Student: The target's only tryptophan sits on a helix in the binding site, with methionines and arginines nearby. The target is a rubrerythrin diiron-binding domain-containing protein from Bacillota, and the design is a 72-residue minibinder.

Target: MSHVFSDLEGLRIAVEMERRGEAFYRRAAKISKSAETVALLESLAEDEQRHNAEFTRLYNEECERIENSKCDHAYDPETSAYLSAIAAEIIFPGGLMALRQTGFEDPEAVLLDAIASEKDSILFYTELAQRTHNDHARDVFNEITRQERNHMTWLMRRLDMLKNNPQ

Starting binder: MKIEDLSEEELQKRVDTLFEVFKKFLEKRKEEGKPIDSIAAKIKLFNKGLDFFLENYDDDFEENLEEFFESQ

Tutor: Every structure and binding effect here is computed, not measured. Each mutant is compared with the parent, the best design so far.

Student: Does Val15→Ile with Glu32→Lys, both in binder helix 1, sacrifice binding strength?

Tutor: Yes, predicted strength drops. Val15 rests against the target's Arg149 and Thr153, while the larger isoleucine keeps Thr153 but trades Arg149 for Met152 and Met156. Binder position 32 has no lasting contact either way, though neither edit can be blamed alone. The parent stays.

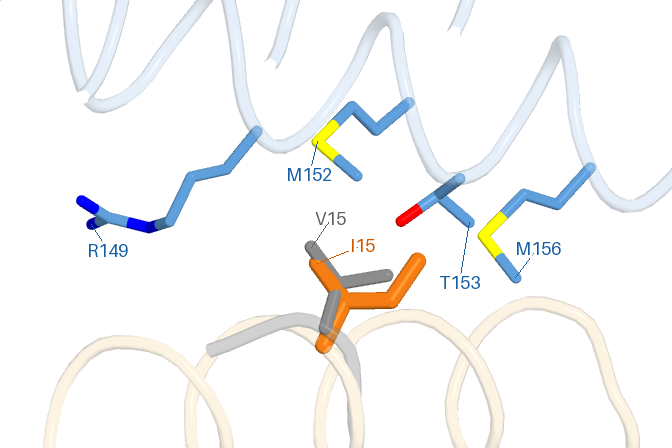
Val15→Ile, with the old side chain gray, the new one orange, and target Arg149, Met152, Thr153 and Met156 blue. Each close-up shows one of several predicted models, with close polar atoms joined by dashes; the discussion ignores those that don't recur across predictions.

Student: What's the binding verdict on Ile39→Ser, in helix 2?

Tutor: Indifferent: no real change is predicted, so isoleucine stays. It lies against target Tyr82, Ala85 and Ile86. Serine touches Tyr82 and hydrogen-bonds to its backbone, while binder Ile43 takes over Ala85 and Ile86, which may offset the smaller side chain.

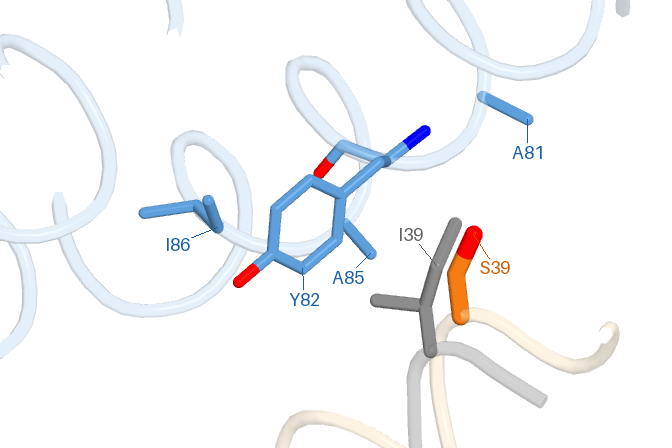
Ile39→Ser beside target Ala81, Tyr82, Ala85 and Ile86.

Student: Does Leu11→Tyr with Leu50→Lys weaken or strengthen binding?

Tutor: It greatly weakens predicted binding. Leu11, in helix 1, nestles against target Thr153 and Arg157, and Leu50, in helix 2, grazes target Ile115, Met152 and Met156. The mutant cannot be placed reliably. A crowding ring or a charge beside nonpolar residues could be responsible.

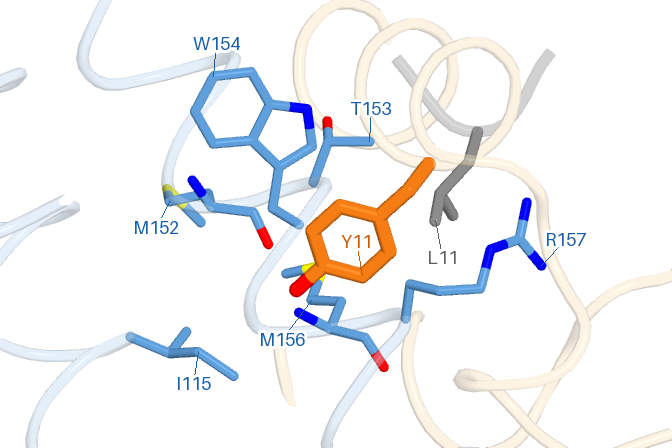
Leu11→Tyr laid onto the parent's pose, near target Thr153, Trp154, Met156 and Arg157.

Student: True or false: the Ser7→Trp mutant binds less tightly than the parent.

Tutor: True, far less tightly in the prediction. Ser7, in the binder's opening loop, makes a backbone hydrogen bond to target Arg157. Tryptophan's bulk might disturb that loop, but no dependable pose emerges to show it.

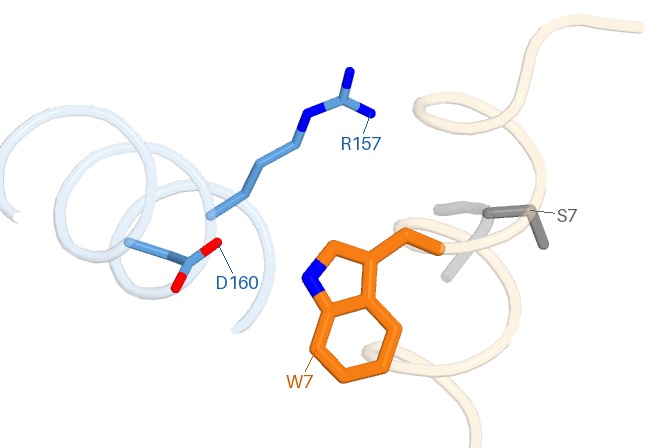
Ser7→Trp beside target Arg157 and Asp160.

Student: Following Ile3→Asn and Asn47→Trp, how does the binder compare with the parent?

Tutor: It is predicted to bind far worse. Ile3, in the opening loop, leans on target Asp160 and makes a backbone hydrogen bond to Arg157. Asn47, in helix 2, hydrogen-bonds to target Lys119, and tryptophan lacks its acceptor oxygen. That may matter, but the mutant's placement is uncertain and the edits are not separated.

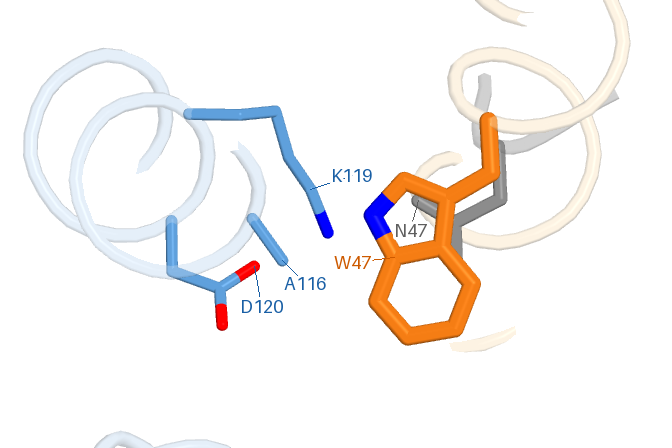
Asn47→Trp laid onto the parent's pose, near target Ala116, Lys119 and Asp120.

Student: Describe how the mutant with Ile3→Tyr and Phe19→Glu binds compared with the parent.

Tutor: Much more weakly, by prediction, and with no trustworthy pose. Phe19, in helix 1, sits against target Ile122, Arg149 and Met152. Glutamate probably suits that largely greasy patch poorly despite the arginine, although the loop edit may contribute.

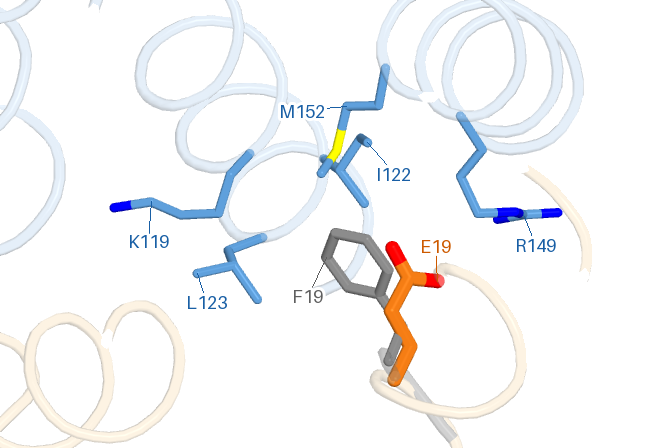
Phe19→Glu laid onto the parent's pose, near target Ile122, Arg149 and Met152.

Student: Does Phe46→Tyr sacrifice binding strength?

Tutor: Yes, the computed loss is large. Phe46, in helix 2, presses against target Lys119 and Leu123. Tyrosine adds only a hydroxyl, which may lack room or a polar partner there, but the mutant's pose is too uncertain to tell.

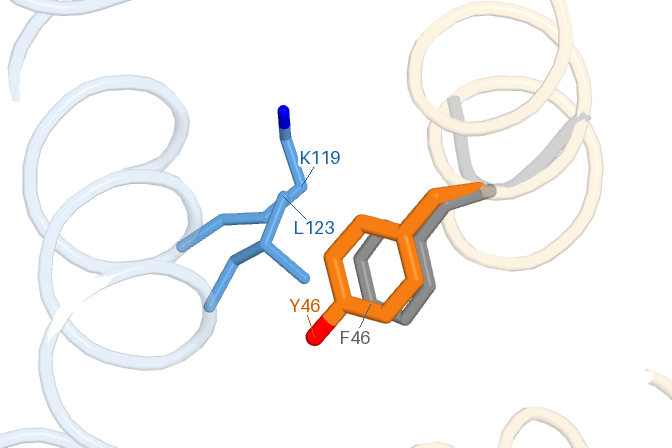
Phe46→Tyr beside target Lys119 and Leu123.

Student: What's the verdict on Leu11→Ile with Lys42→Arg?

Tutor: Unfavorable: weaker predicted binding. Isoleucine keeps leucine's contacts with target Thr153 and Arg157, and in helix 2 arginine hydrogen-bonds to target Tyr82, which lysine only brushes. However, binder Ile3 and Ser7 lose their backbone hydrogen bonds to Arg157. Perhaps isoleucine's branching close to the backbone shifts the neighboring loop.

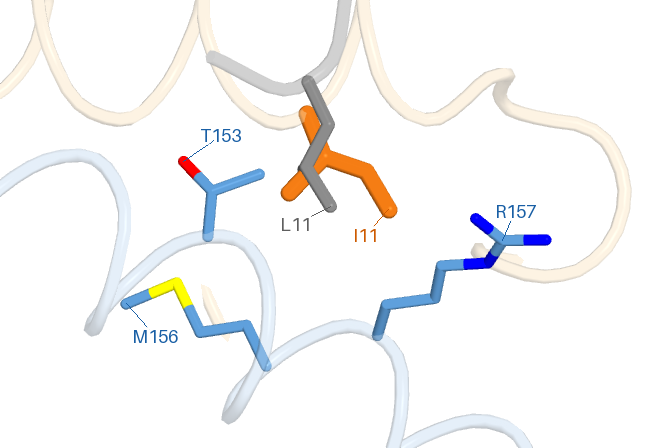
Leu11→Ile beside target Thr153, Met156 and Arg157.

Student: Does Leu11→Arg weaken or strengthen binding?

Tutor: It weakens predicted binding severely, leaving no credible pose. A positive side chain replaces the leucine lying against target Arg157, so repulsion and lost packing are plausible causes.

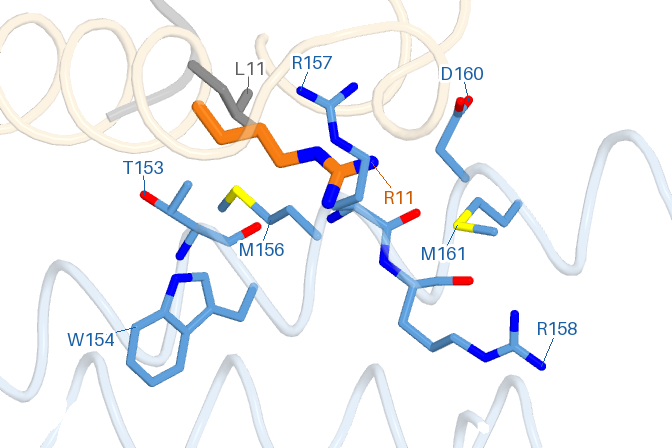
Leu11→Arg laid onto the parent's pose, near target Thr153, Met156, Arg157 and Asp160.

Student: True or false: the Gln12→Phe mutant binds less tightly than the parent.

Tutor: True, as modelled. Gln12, in helix 1, touches target Asn150 and Thr153 and hydrogen-bonds to the latter. Phenylalanine lies against target Arg146, Arg149 and Asn150 but cannot form that bond. Binder Val15 also loses Thr153, and new contacts from binder Ile3 to target Met156 and Arg157 apparently don't compensate.

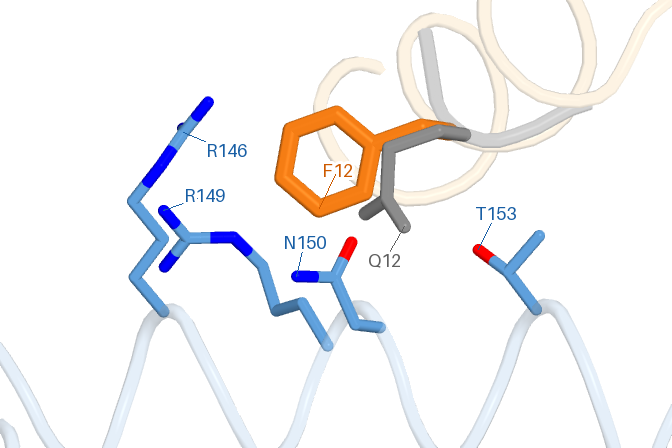
Gln12→Phe beside target Arg146, Arg149, Asn150 and Thr153.

Student: Following Gln12→Glu, how does the binder compare?

Tutor: Its predicted binding is far worse, and its position on the target is unresolved. Glutamate has nearly glutamine's shape, but it is charged and cannot donate a hydrogen bond. That suggests the neutral amide matters beside target Asn150 and Thr153.

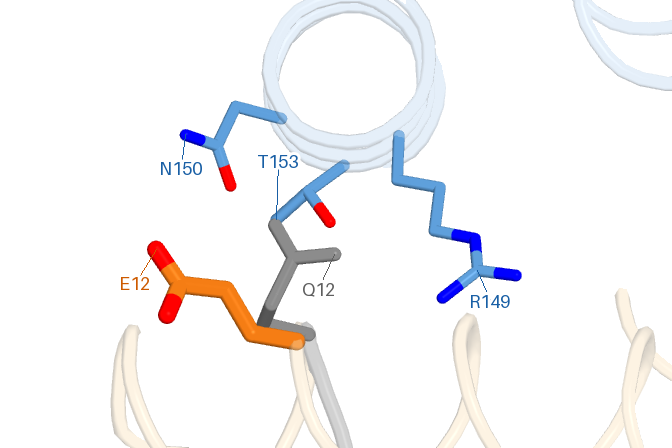
Gln12→Glu beside target Arg149, Asn150 and Thr153.

Student: Describe how the mutant with Leu6→Glu and Gln12→Asp binds.

Tutor: It is expected to bind far more weakly than the parent. Leu6, in the opening loop, makes a backbone hydrogen bond to target Arg157. Aspartate, shorter than glutamine and charged, may fail to replace its bond to target Thr153. Without a reliable pose, either edit could be responsible.

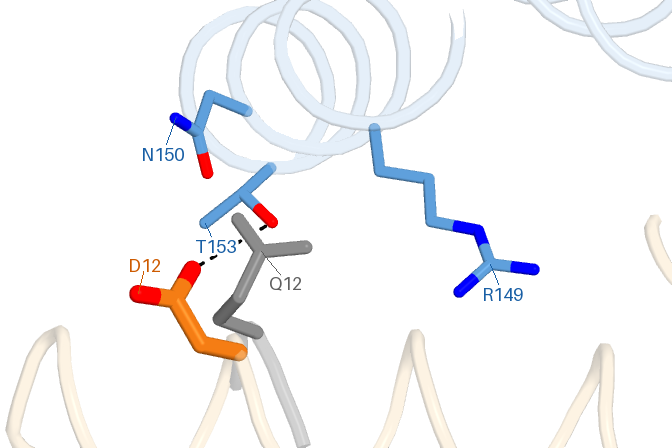
Gln12→Asp beside target Arg149, Asn150 and Thr153.

Student: Does Leu11→Glu sacrifice binding strength?

Tutor: Yes, a great deal, by prediction. Glutamate still meets target Thr153 and Arg157, but brings its negative charge near Asp160. Binder Ile3 and Glu4 lose their backbone hydrogen bonds to Arg157 and Asp160, respectively. Binder Glu8 now touches Arg157 and binder Tyr57 hydrogen-bonds to Asp160, yet repulsion and a loosened loop seem to outweigh those gains.

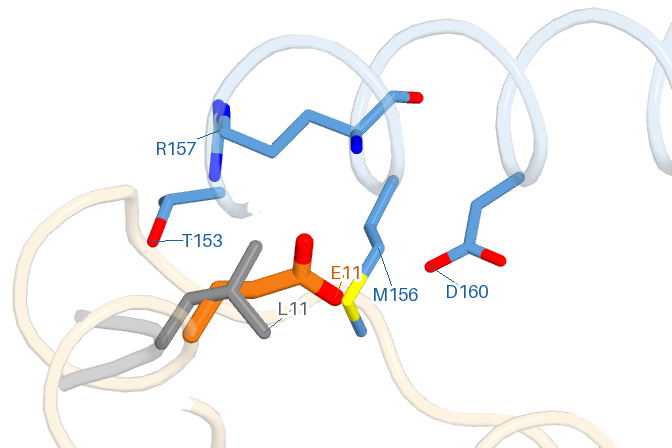
Leu11→Glu beside target Thr153, Met156, Arg157 and Asp160.

Student: What's the verdict on Ile3→Leu with Gln12→Glu?

Tutor: Unfavorable: much weaker computed binding. Leucine preserves isoleucine's contacts with target Arg157 and Asp160. Glutamate only skims target Asn150 and Thr153, without glutamine's hydrogen bond, and binder Ser7 loses its bond to Arg157. Since Gln12→Glu alone also fares far worse, it is the likelier cause.

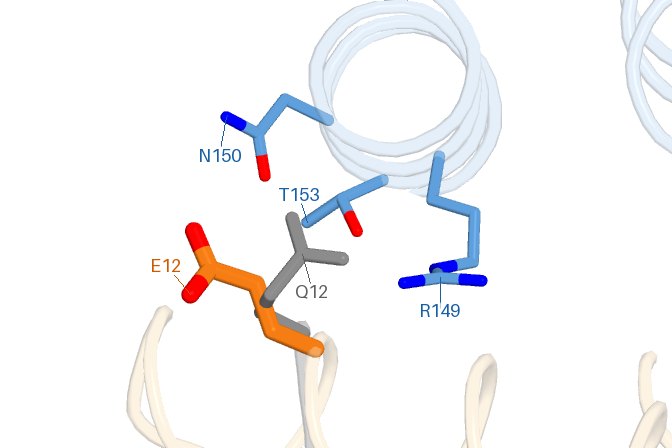
Gln12→Glu near target Arg149, Asn150 and Thr153.

Student: Does Leu11→Phe with Phe19→Tyr weaken or strengthen binding?

Tutor: It sharply weakens predicted binding, so the starting design remains the parent. One edit adds bulk by target Thr153 and Arg157, the other a hydroxyl by target Ile122 and Met152. Either might spoil the fit, but there is no convincing pose to inspect.

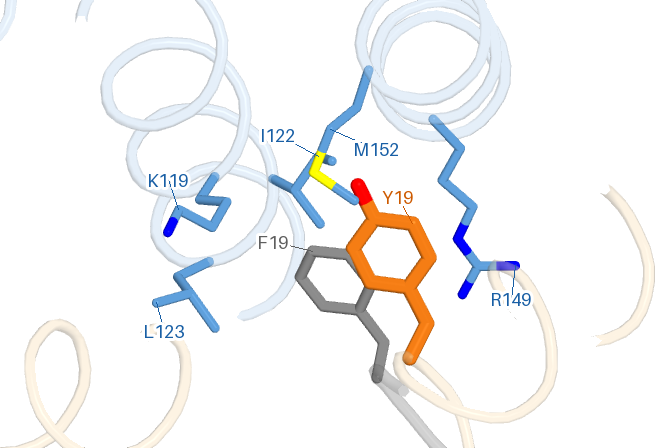
Phe19→Tyr beside target Ile122, Leu123, Arg149 and Met152.

Student: True or false: the Leu50→Tyr mutant binds less tightly than the parent.

Tutor: False; it is predicted to bind far more tightly. Leucine hardly reaches target Ile115, Met152 and Met156, whereas tyrosine settles against both methionines. Their flexible, sulfur-containing side chains suit aromatic rings, and the longer residue probably fills a gap. The gain comes even though binder Lys42 now lies near the similarly charged target Arg131. This mutant becomes the parent.

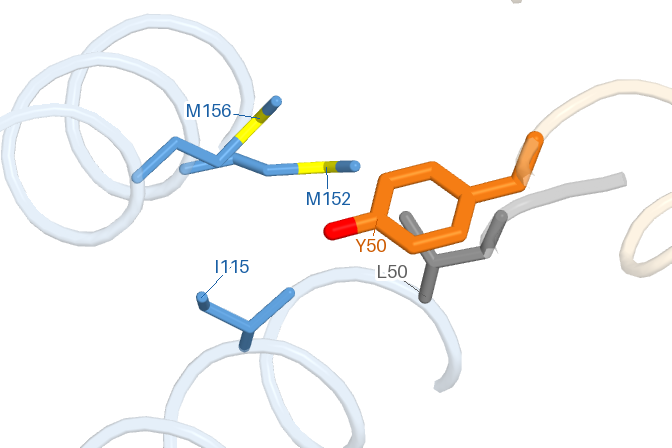
Leu50→Tyr beside target Ile115, Met152 and Met156.

Student: Following Gln12→Tyr and Asp37→Arg, how does the binder compare with that parent?

Tutor: It binds far worse in the prediction, so neither edit is kept. In this parent, Gln12 hydrogen-bonds to target Asn150, Thr153 and the backbone of Arg149, while tyrosine merely rests on Asn150. Binder Glu4 loses its bond to target Asp160, and binder Val15 loses Thr153.

In the loop between the binder's helices, Asp37 scarcely meets target Tyr82, whereas arginine forms a salt bridge with target Glu78. Binder Glu20 gains another with Arg149. These bridges apparently cannot repay the lost hydrogen bonds.

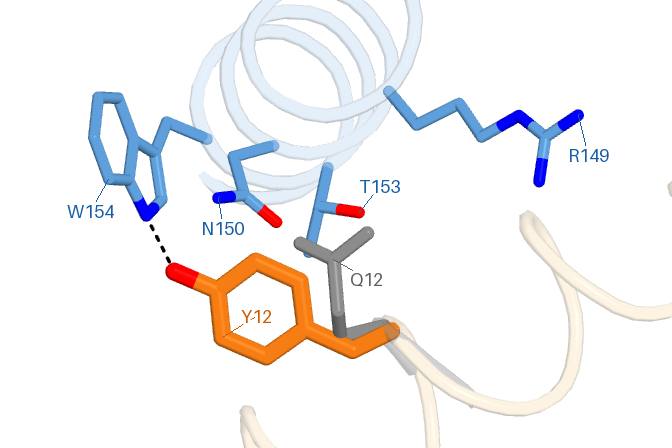
Gln12→Tyr beside target Arg149, Asn150, Thr153 and Trp154.

Student: Describe how the mutant with Lys23→Gln and Ile39→Leu binds.

Tutor: More tightly than the parent, by prediction, and both edits carry forward. Lys23, in helix 1, only grazes target Gln130, while glutamine hydrogen-bonds to it and touches Thr126. Ile39 contacts just target Ile86 in the parent, but leucine also reaches Leu96, Met97, Leu123 and Phe124, a nonpolar cluster.

Binder Phe19 and Ile43 gain target Leu123, and binder Lys42 gains target Glu127. In exchange, binder Gln12 loses its hydrogen bond to target Asn150, and Val15 leaves target Arg149 and Thr153. Broader hydrophobic burial and the new polar bond may both help, so neither edit gets sole credit.

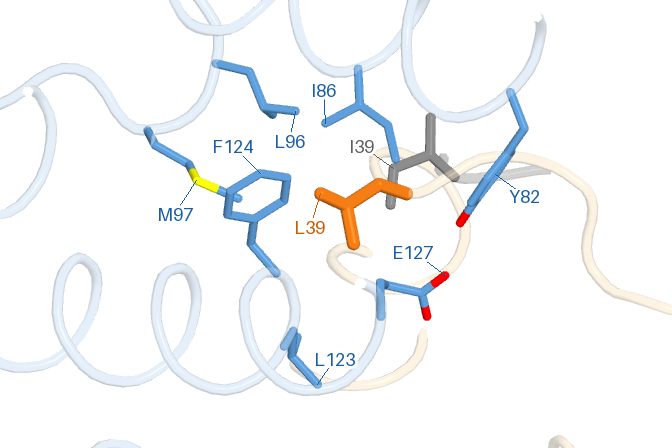
Ile39→Leu among target Ile86, Leu96, Met97, Leu123 and Phe124.

Student: Does Phe19→Met sacrifice binding strength?

Tutor: Yes, predicted strength falls steeply, and phenylalanine stays. Its ring spans target Lys119, Ile122, Leu123, Arg149 and Met152, while methionine keeps only Ile122 and Arg149. Binder Leu11 loses target Met156, and binder Gln23 loses target Thr126. Binder Gln12 swaps its bond to Arg149's backbone for one to Asn150, and Val15 regains target Thr153. A flexible chain seems unable to cover what the broad ring does.

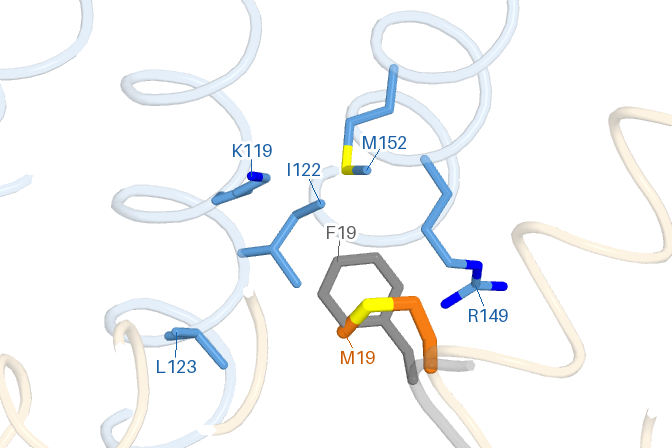
Phe19→Met among target Lys119, Ile122, Leu123, Arg149 and Met152.

Student: Which design is best overall?

Tutor: The one carrying Lys23→Gln, Ile39→Leu and Leu50→Tyr. It is predicted to bind far better than the start, with a confidently modelled interface.

Final binder: MKIEDLSEEELQKRVDTLFEVFQKFLEKRKEEGKPIDSLAAKIKLFNKGYDFFLENYDDDFEENLEEFFESQ

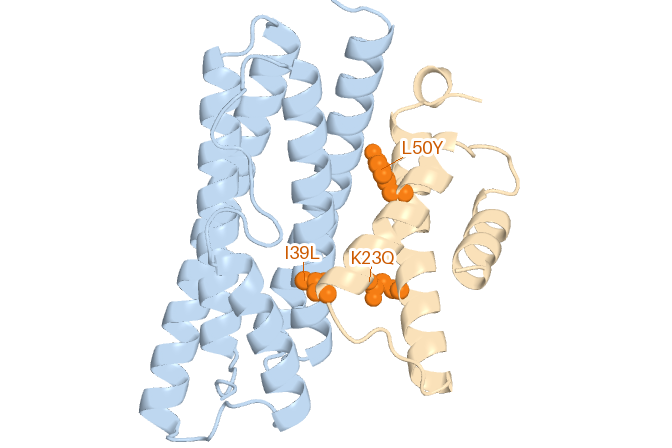
The final complex, with the target pale blue, the binder pale orange, and side chains that differ from the start as orange spheres.

Student: What does this target want from a binder?

Tutor: The predictions favor an aromatic center: binder Tyr50 against target Met152 and Met156, Phe19 across target Ile122, Leu123 and Met152, and Phe46 on target Lys119 and Leu123. Around it, they favor leucine at binder position 11, against target Thr153 and Arg157, and a neutral, hydrogen-bonding glutamine at 12. Binder Leu39 in the nonpolar cluster and Gln23 beside target Gln130 are favored as a pair.

The final model also has polar links from binder Glu8 to target Trp154, Asp16 to target Arg149, Lys42 to target Glu127 and Asn47 to target Lys119, though no mutant isolates their value.

The predictions disfavor charge at binder position 11, acids or rings at 12, tryptophan at 7, methionine at 19 and tyrosine at 46. Added size pays at position 50, where the original side chain falls short of the target, while even modest edits can be costly where it already fits.